The target was a TIGR02652 family protein.

Target sequence: MVYSAAQYPLFGAEISCPHCRQNIPALTLTDAYLCNRHGAFEANPETGELVHLQSGRTWRRWEDQWHRQHTHPDGLRFEIHEALDRLFSQGQHAVRVTIADRYRELLRSYWQRSGGLGAAACSEHRIYGLPVQFSPSPKEDPCWAVINFQLESKDGALLRYPHFRLFE

Starting minibinder: MSKLDKKFTKEEKKEFIKSVLRYVSRASKSGNPEVIKRKKELIKLFLTNKIPARYFLREIGYLFR

A model of the two together, with the target as the first chain:
């Protein structure tokens, strides 16, 4: 279980709103919260995710901060491309991309759609020509609760990306 | 799985609606007749089992702008 109940006391009686940081109480008998400025949120205590019901925006809590999560494969792909481009501009080369395991299902549709002719050809996942693997679970390595992806450079350095920037 | 997907008893629905309305009534300052009408409509639809709790909350959330 990602983020056991002992690691997520913050899904109890009150949480902070990801948008305005005001404390908002749990609605009776539910795992939902209602911010008077930003609307309704639903907590998933098994994954540690908080979902804004109107927009689908999603966050995880880490070290008392909300970390926005990708909910569309294009956003994640563009963040990876930007990171690769930055690494290349610094004279370095990535040899592998590790993607947080929570994104496995999100990216499944991308590889199925991109492979159009070959949903069966999804036996090897690549992104921008690089091999892809998925992270260990946050139980095994807790930083993967909020890390979106990691690049391994040719010289063995590991570059981890816990936040994204909205491209729109 | 999600508590929003549970079957609410009649009394549980009333308690849930109370918690929502307490928060909504403190926040609503518009007095806009369409917002008030929509709020009442959503409550009726939820109480009469026409919409699930998640849909109710999402639509209530749109009333806060």

Every structure and outcome here was a computed prediction, with no experimental confirmation.

The first candidate, Ser19Ala/Ala27Ser, was predicted to reduce affinity compared with the starting design. In the binder's first helix, Ser19 had rested against target Leu27 and Thr28 and hydrogen-bonded to the Thr28 backbone. Alanine, lacking the hydroxyl, only grazed them. In the following loop, Ser27 gave up alanine's contact with target Asn36. Either loss could have mattered.

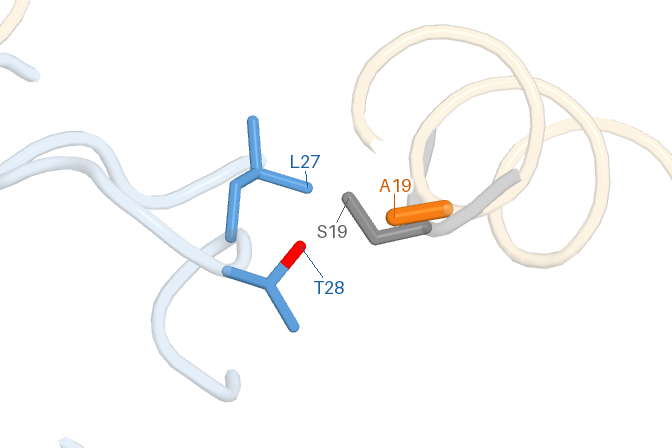
Ser19Ala beside target Leu27 and Thr28, with the old side chain gray, the new one orange and target residues blue. These views use one predicted model apiece and draw its polar contacts as dashes; a bond that most other predictions lack is treated as absent in the text.

The predicted interface for Phe16Gln/Arg54Leu was far worse than the starting one. Binder Phe16 had covered target Leu27 and Thr30, while Arg54, in the third helix, had formed a salt bridge with target Glu42 and leaned on Leu53. With both the ring and the charge gone, the binder could not be placed reliably.

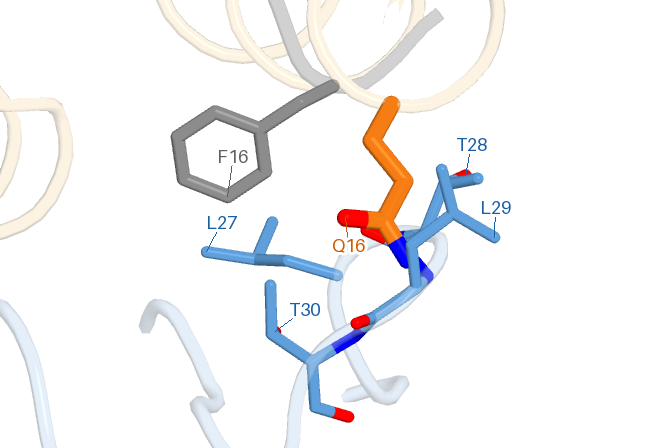
Phe16Gln, overlaid on the earlier pose, near target Leu27 through Thr30.

In the Phe8Tyr/Arg54His candidate, the binder's modelled hold was far weaker, and its position was uncertain. Its loop residue Phe8 had only brushed target Thr30, so suspicion fell more on the other swap: histidine, shorter than arginine and mostly neutral, was a poor prospect for bridging to target Glu42.

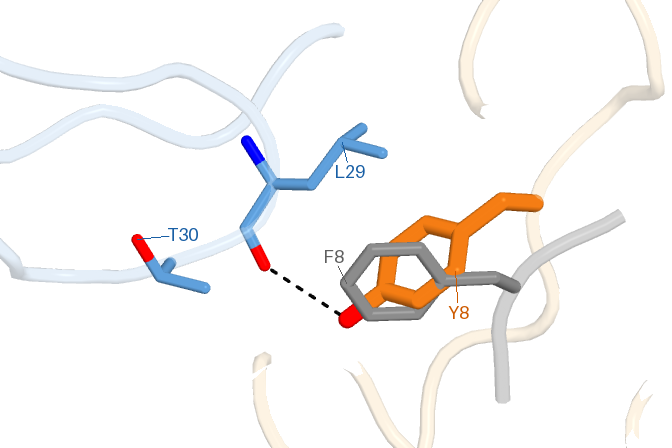
Phe8Tyr beside target Leu29 and Thr30.

With Ser19Tyr/Arg54Tyr present, the hold was expected to loosen greatly. Bulky rings replaced both the small serine at the target's Thr28 backbone and the arginine paired with target Glu42. Crowding and lost charge were plausible causes, but no dependable pose emerged to show either.

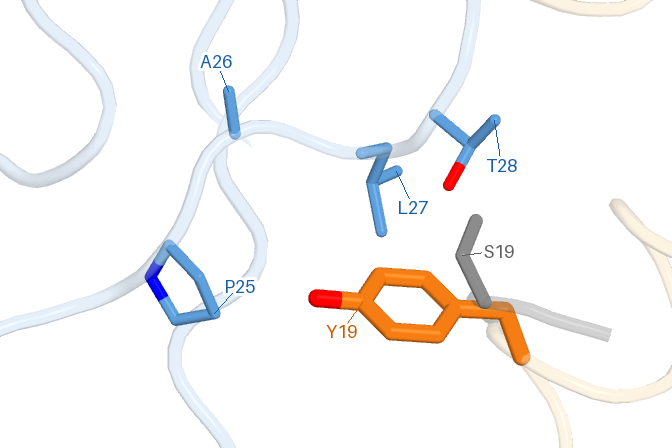
Ser19Tyr along target Pro25 through Thr28.

Val24Phe/Arg54His was predicted to reduce affinity sharply, leaving the binding mode unresolved. Val24, in the binder's first helix, had scarcely reached target Leu34. Arg54His had now fared badly with two different partners, which pointed toward the missing salt bridge without isolating it.

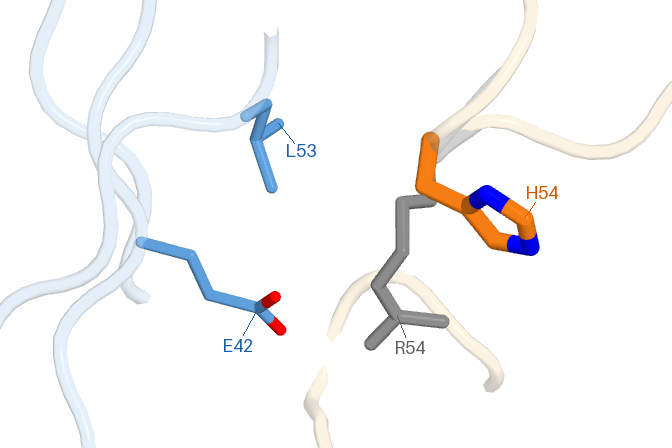
Arg54His with target Glu42 and Leu53.

For Glu15Leu/Leu57Lys, the computed interface was much poorer, with no trustworthy placement. Binder Glu15 had sat at the fringe, near target Thr28 and Leu29, whereas Leu57 in the third helix had nestled against target Leu27 and Leu53. Putting a charge between those leucines was probably costly.

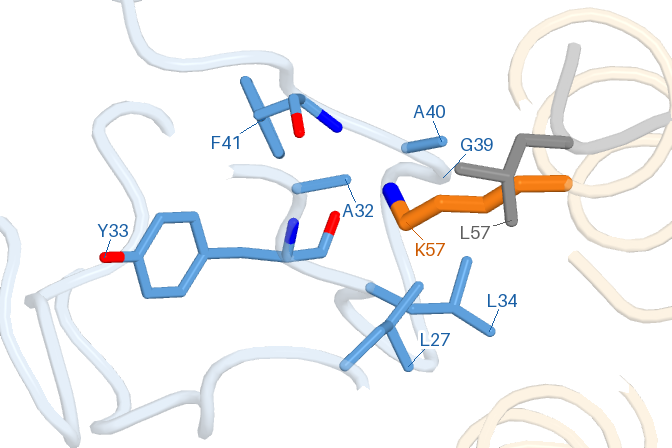
Leu57Lys, overlaid on the earlier pose, near target Leu27, Leu34 and Ala40.

In Leu4Ala/Glu15Gln, the predicted hold was far weaker and the pose doubtful. Leu4, in the binder's opening loop, had fitted against target Thr30, Ala32 and Glu42. Alanine was probably too short to fill that space, though the swap at the peripheral Glu15 could have contributed.

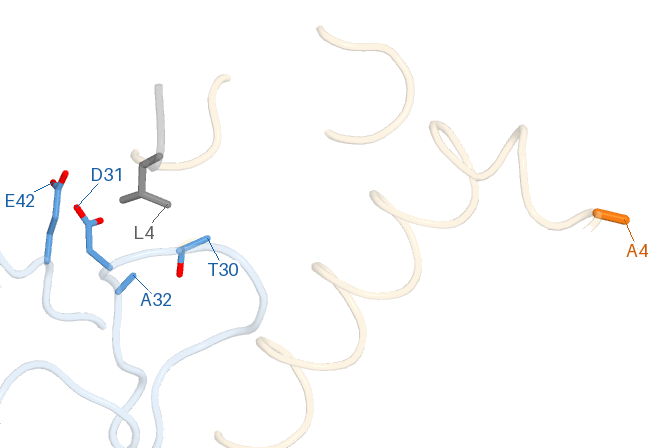
Leu4Ala, overlaid on the earlier pose, near target Thr30, Ala32 and Glu42.

With Lys3His/Glu12Met, the hold was expected to loosen. Binder His3 kept lysine's contacts with target Thr30 and Asp31 and added hydrogen bonds to Asp31, while Met12 lay against target Leu29 as glutamate had. These contacts did not explain the decline, although losing a positive charge beside an aspartate may have played a part.

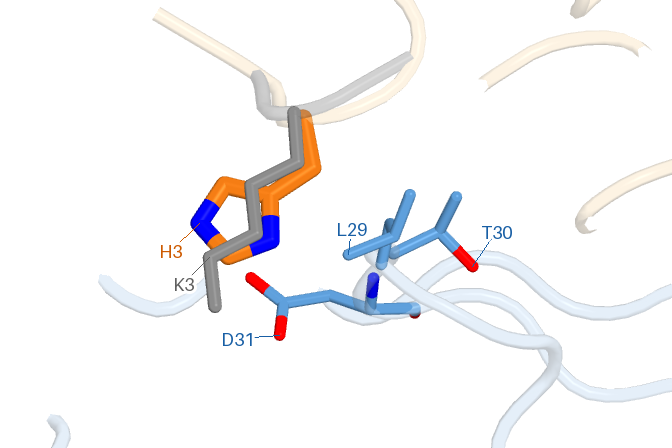
Lys3His beside target Leu29, Thr30 and Asp31.

Arg54Asn/Gly61Thr was predicted to cut affinity severely, and it yielded no credible pose. Neutral asparagine could not replace the salt bridge to target Glu42. Binder Gly61 had made a backbone hydrogen bond to target Gln54, a close approach that branched threonine might have disturbed.

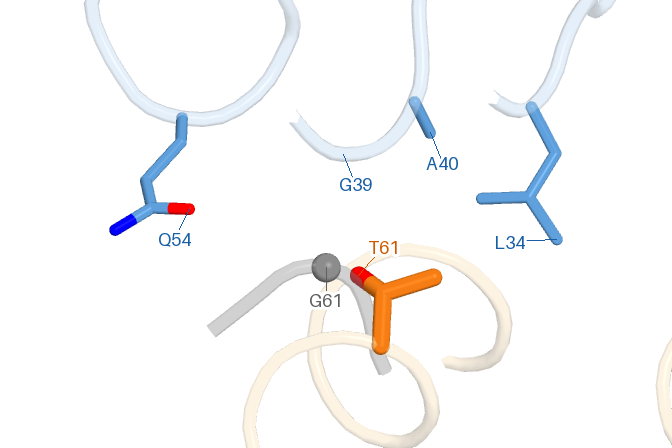
Gly61Thr near target Leu34, Gly39, Ala40 and Gln54.

The modelled interface for Arg58Gln/Gly61His was worse than the starting one. Binder Arg58 had lain across target Leu53 and Gln54, whereas glutamine touched Leu53 and bonded to its backbone. His61 traded glycine's bond to target Gln54 for contacts with His38 and Gly39, including a bond to the Gly39 backbone. Binder Leu57 gained target Ala40, but Tyr62 lost its bond to the target's Gln54 backbone. The additions apparently did not repay the losses around Gln54.

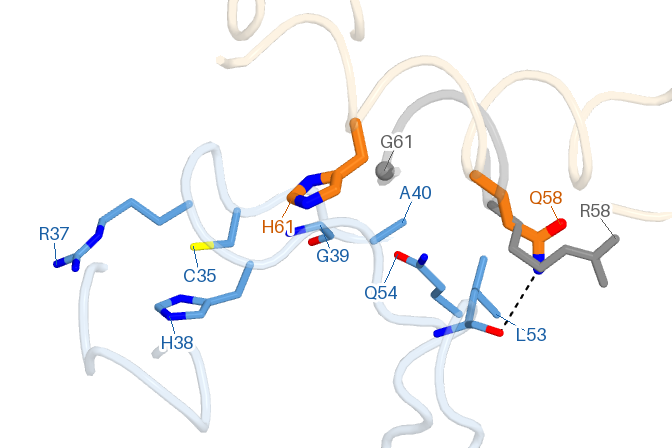
Arg58Gln/Gly61His near target His38, Gly39, Leu53 and Gln54.

In Lys3Asp/Leu57Glu, the computed hold was far weaker, with no settled placement. One new acid would have faced target Asp31, inviting repulsion, and the other the hydrophobic patch at target Leu27 and Leu53. The starting sequence remained the best design so far.

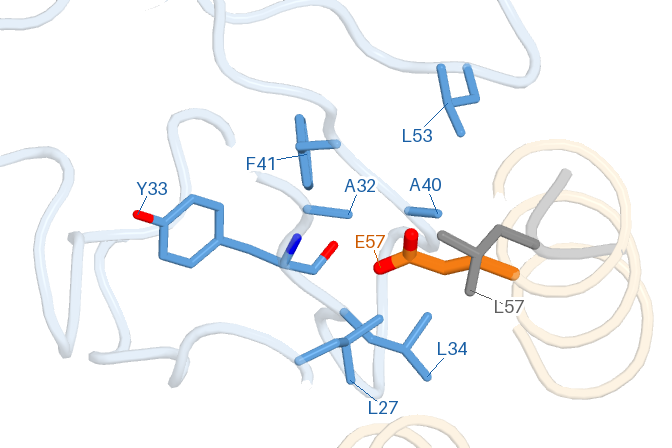
Leu57Glu, overlaid on the earlier pose, near target Leu27, Leu34, Ala40 and Leu53.

With Phe64Ile/Arg65Ala, the hold was expected to tighten. At the end of the binder's third helix, Ile64 kept phenylalanine's contacts with target Leu34 and Asn36, and Ala65 settled against target His38, where arginine had found no lasting partner. Binder Arg26 also gained a backbone hydrogen bond to target Asn36, and Leu57 reached target Ala40. Smaller side chains may have allowed closer seating, though neither swap could be credited alone. Both were carried forward as the best design so far.

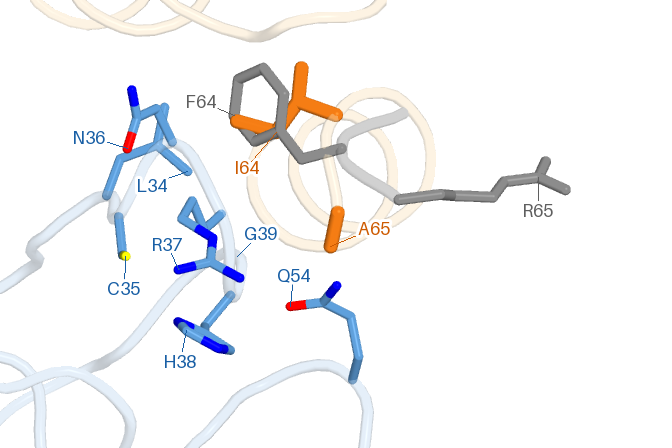
Phe64Ile/Arg65Ala near target Leu34, Asn36 and His38.

Glu12Phe/Ala65Leu, compared with that new design, was predicted to reduce affinity. Binder Phe12 spread beyond target Leu29 to Thr28 and Thr30, and Leu65 reached target Gln54 as well as His38. New backbone bonds joined binder Glu15 to target Thr28 and binder Arg58 to target Gln54. However, Ser19 lost its packing and hydrogen bond, suggesting that the added bulk had disturbed the first helix's fit.

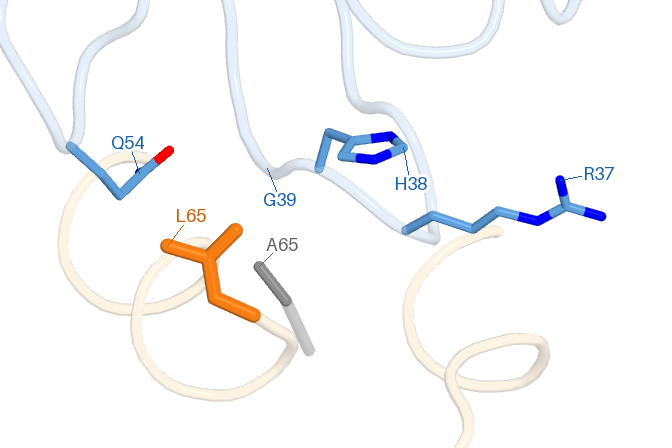
Ala65Leu near target Arg37, His38, Gly39 and Gln54.

The predicted interface for Glu12Arg/Tyr62Ile fell below that of the best design so far. Binder Arg12 still touched target Leu29, and Ile62 still touched target Gln54, but without tyrosine's hydrogen bond. The backbone bonds from binder Arg26 to target Asn36 and binder Gly61 to target Gln54 also vanished, plausibly adding to the cost.

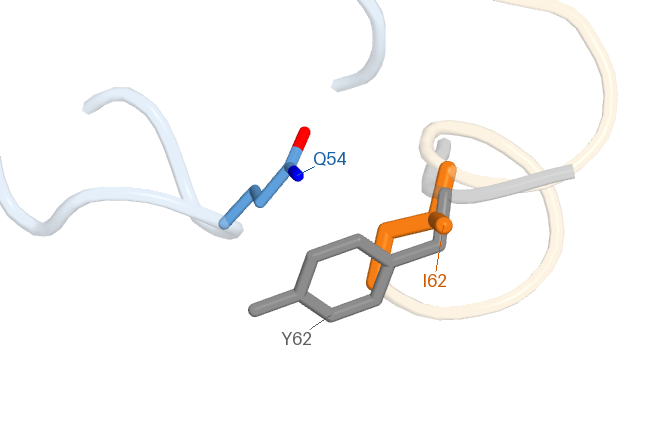
Tyr62Ile beside target Gln54.

In Ser2His/Leu4Lys, the modelled hold was far weaker. Binder Ser2 had hydrogen-bonded to target Glu42, with Leu4 packed alongside, and neither replacement kept a stable contact. Binder Lys3 slipped off target Thr30, and Ser19 lost target Leu27 and its bond to Thr28. Although binder Ala27 regained target Asn36, the opening loop seemed to have lost its anchor.

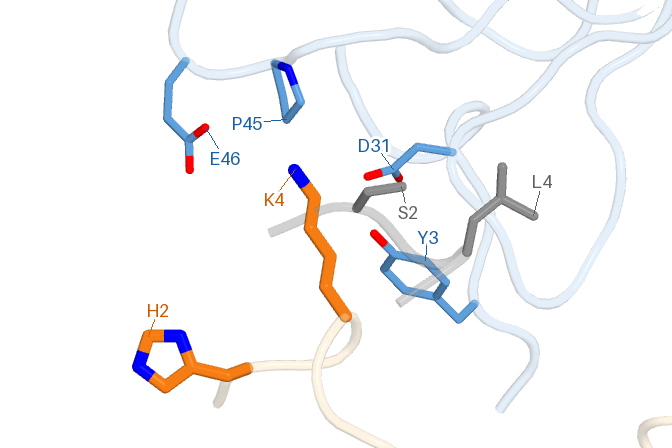
Ser2His/Leu4Lys, with the old binder overlaid on the new pose, near target Tyr3, Asp31, Pro45 and Glu46.

With Glu15Arg/Arg26Lys, the hold was expected to stay about the same. Binder Arg15 rested on target Thr28, which glutamate had only skimmed. Lys26 kept arginine's packing and backbone bond with target Asn36, as suited an exchange between long, positive side chains. The pair was not carried forward.

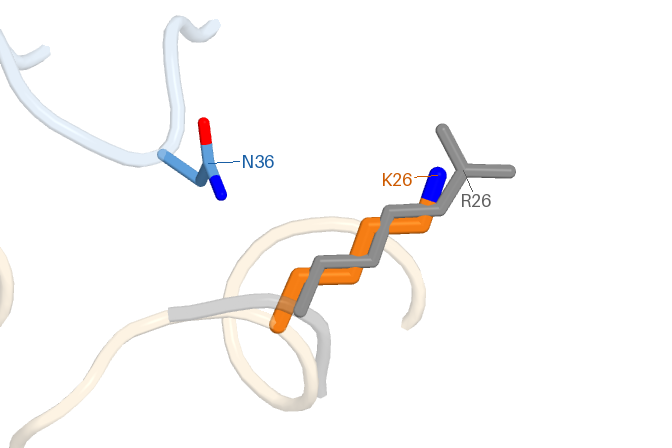
Arg26Lys beside target Asn36.

Phe8Tyr/Glu15Ala was predicted to lower affinity. Binder Tyr8 gained a hydrogen bond to the target's Leu29 backbone, and Ala15 stayed at the fringe near target Thr28. Meanwhile, binder Ser19 and Leu57 lost contact with target Leu27 and Ala40, respectively. A bond at the edge may have come at the expense of central packing.

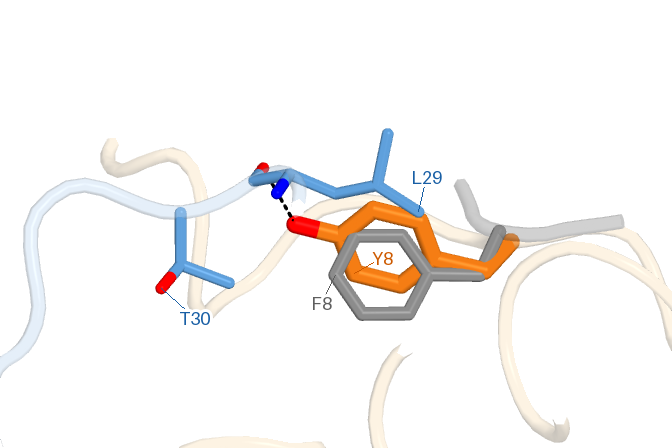
Phe8Tyr near target Leu29 and Thr30.

For Leu4Gln/Glu15Gln, the computed interface was far worse, and the binder had no convincing position. Glutamine offered length comparable to leucine's, but brought a polar tip to the spot beside target Thr30 and Ala32. Every replacement of binder Leu4 had now accompanied a large decline, suggesting that both its size and its hydrophobicity mattered.

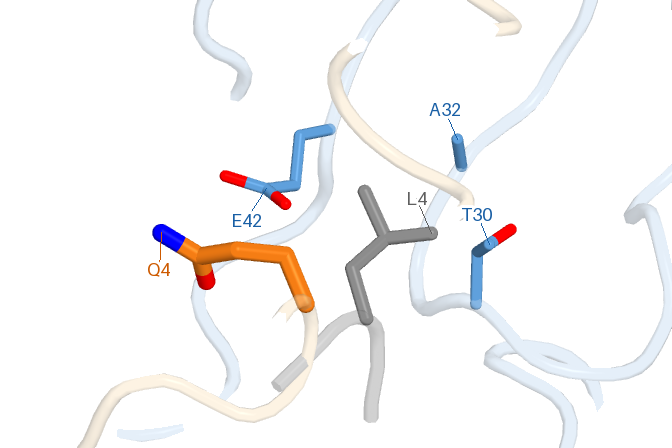
Leu4Gln near target Thr30, Ala32 and Glu42.

In Tyr23Gln/Arg26Lys, the predicted hold was stronger than in the best design so far. Gln23, in the binder's first helix, kept tyrosine's contacts with target Pro25 and Leu34 and added a hydrogen bond to the Leu34 backbone, a natural pairing of an amide with a strand. Lys26 preserved the contacts with target Asn36. Since Arg26Lys had appeared in a neutral pair earlier, Gln23 was the likelier contributor, though it was never tried alone. Both swaps were kept.

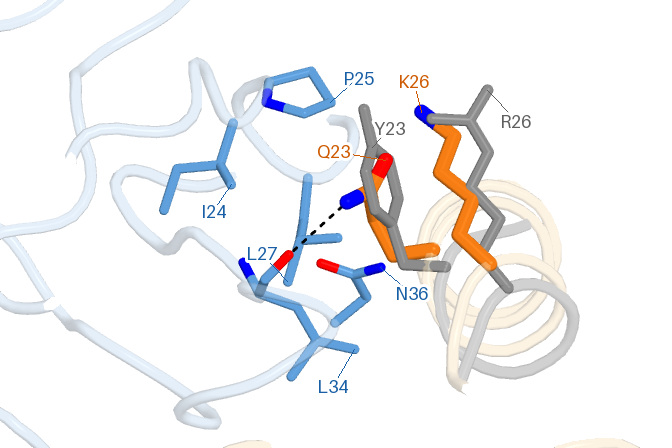
Tyr23Gln/Arg26Lys near target Pro25, Leu34 and Asn36.

The best design overall thus carried Tyr23Gln/Arg26Lys/Phe64Ile/Arg65Ala. Its interface was modelled with confidence and predicted to be far better than the starting one.

Final sequence: MSKLDKKFTKEEKKEFIKSVLRQVSKASKSGNPEVIKRKKELIKLFLTNKIPARYFLREIGYLIA

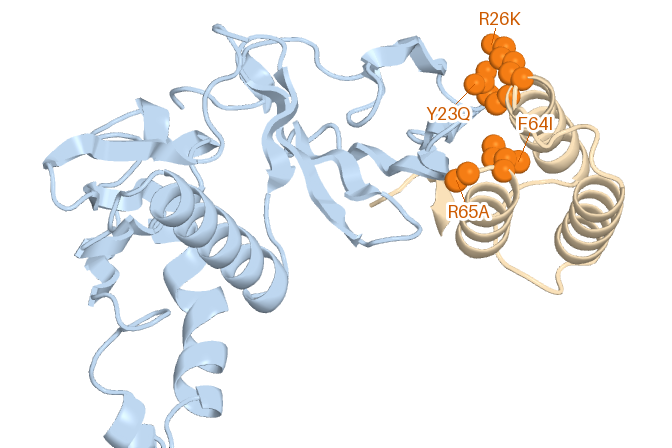
The final complex, with the target pale blue, the binder pale orange and side chains that differ from the start as orange spheres.

Because swaps always came in pairs, the preferences at single positions remained inferences. The predictions favored hydrophobic binder residues at the heart of the interface: Leu4 against target Thr30 and Ala32, Phe16 and Val20 over target Leu27, and Leu57 among target Leu27, Leu34, Ala40 and Leu53. Around these they favored positive partners for the target's acids, above all Arg54 for Glu42 and, less clearly, Lys3 for Asp31. They also favored polar side chains that reached the target's backbone, with Ser19 bonding to Thr28, Gln23 to Leu34 and Tyr62 to Gln54. Near the binder's far end, compact Gly61, Ile64 and Ala65 fared best.

The changes to avoid, by these predictions, were replacing binder Arg54, putting a charge at position 57, and making position 4 small or polar. Extra bulk or hydrogen bonds at the rim brought no predicted gain when established contacts were lost in exchange.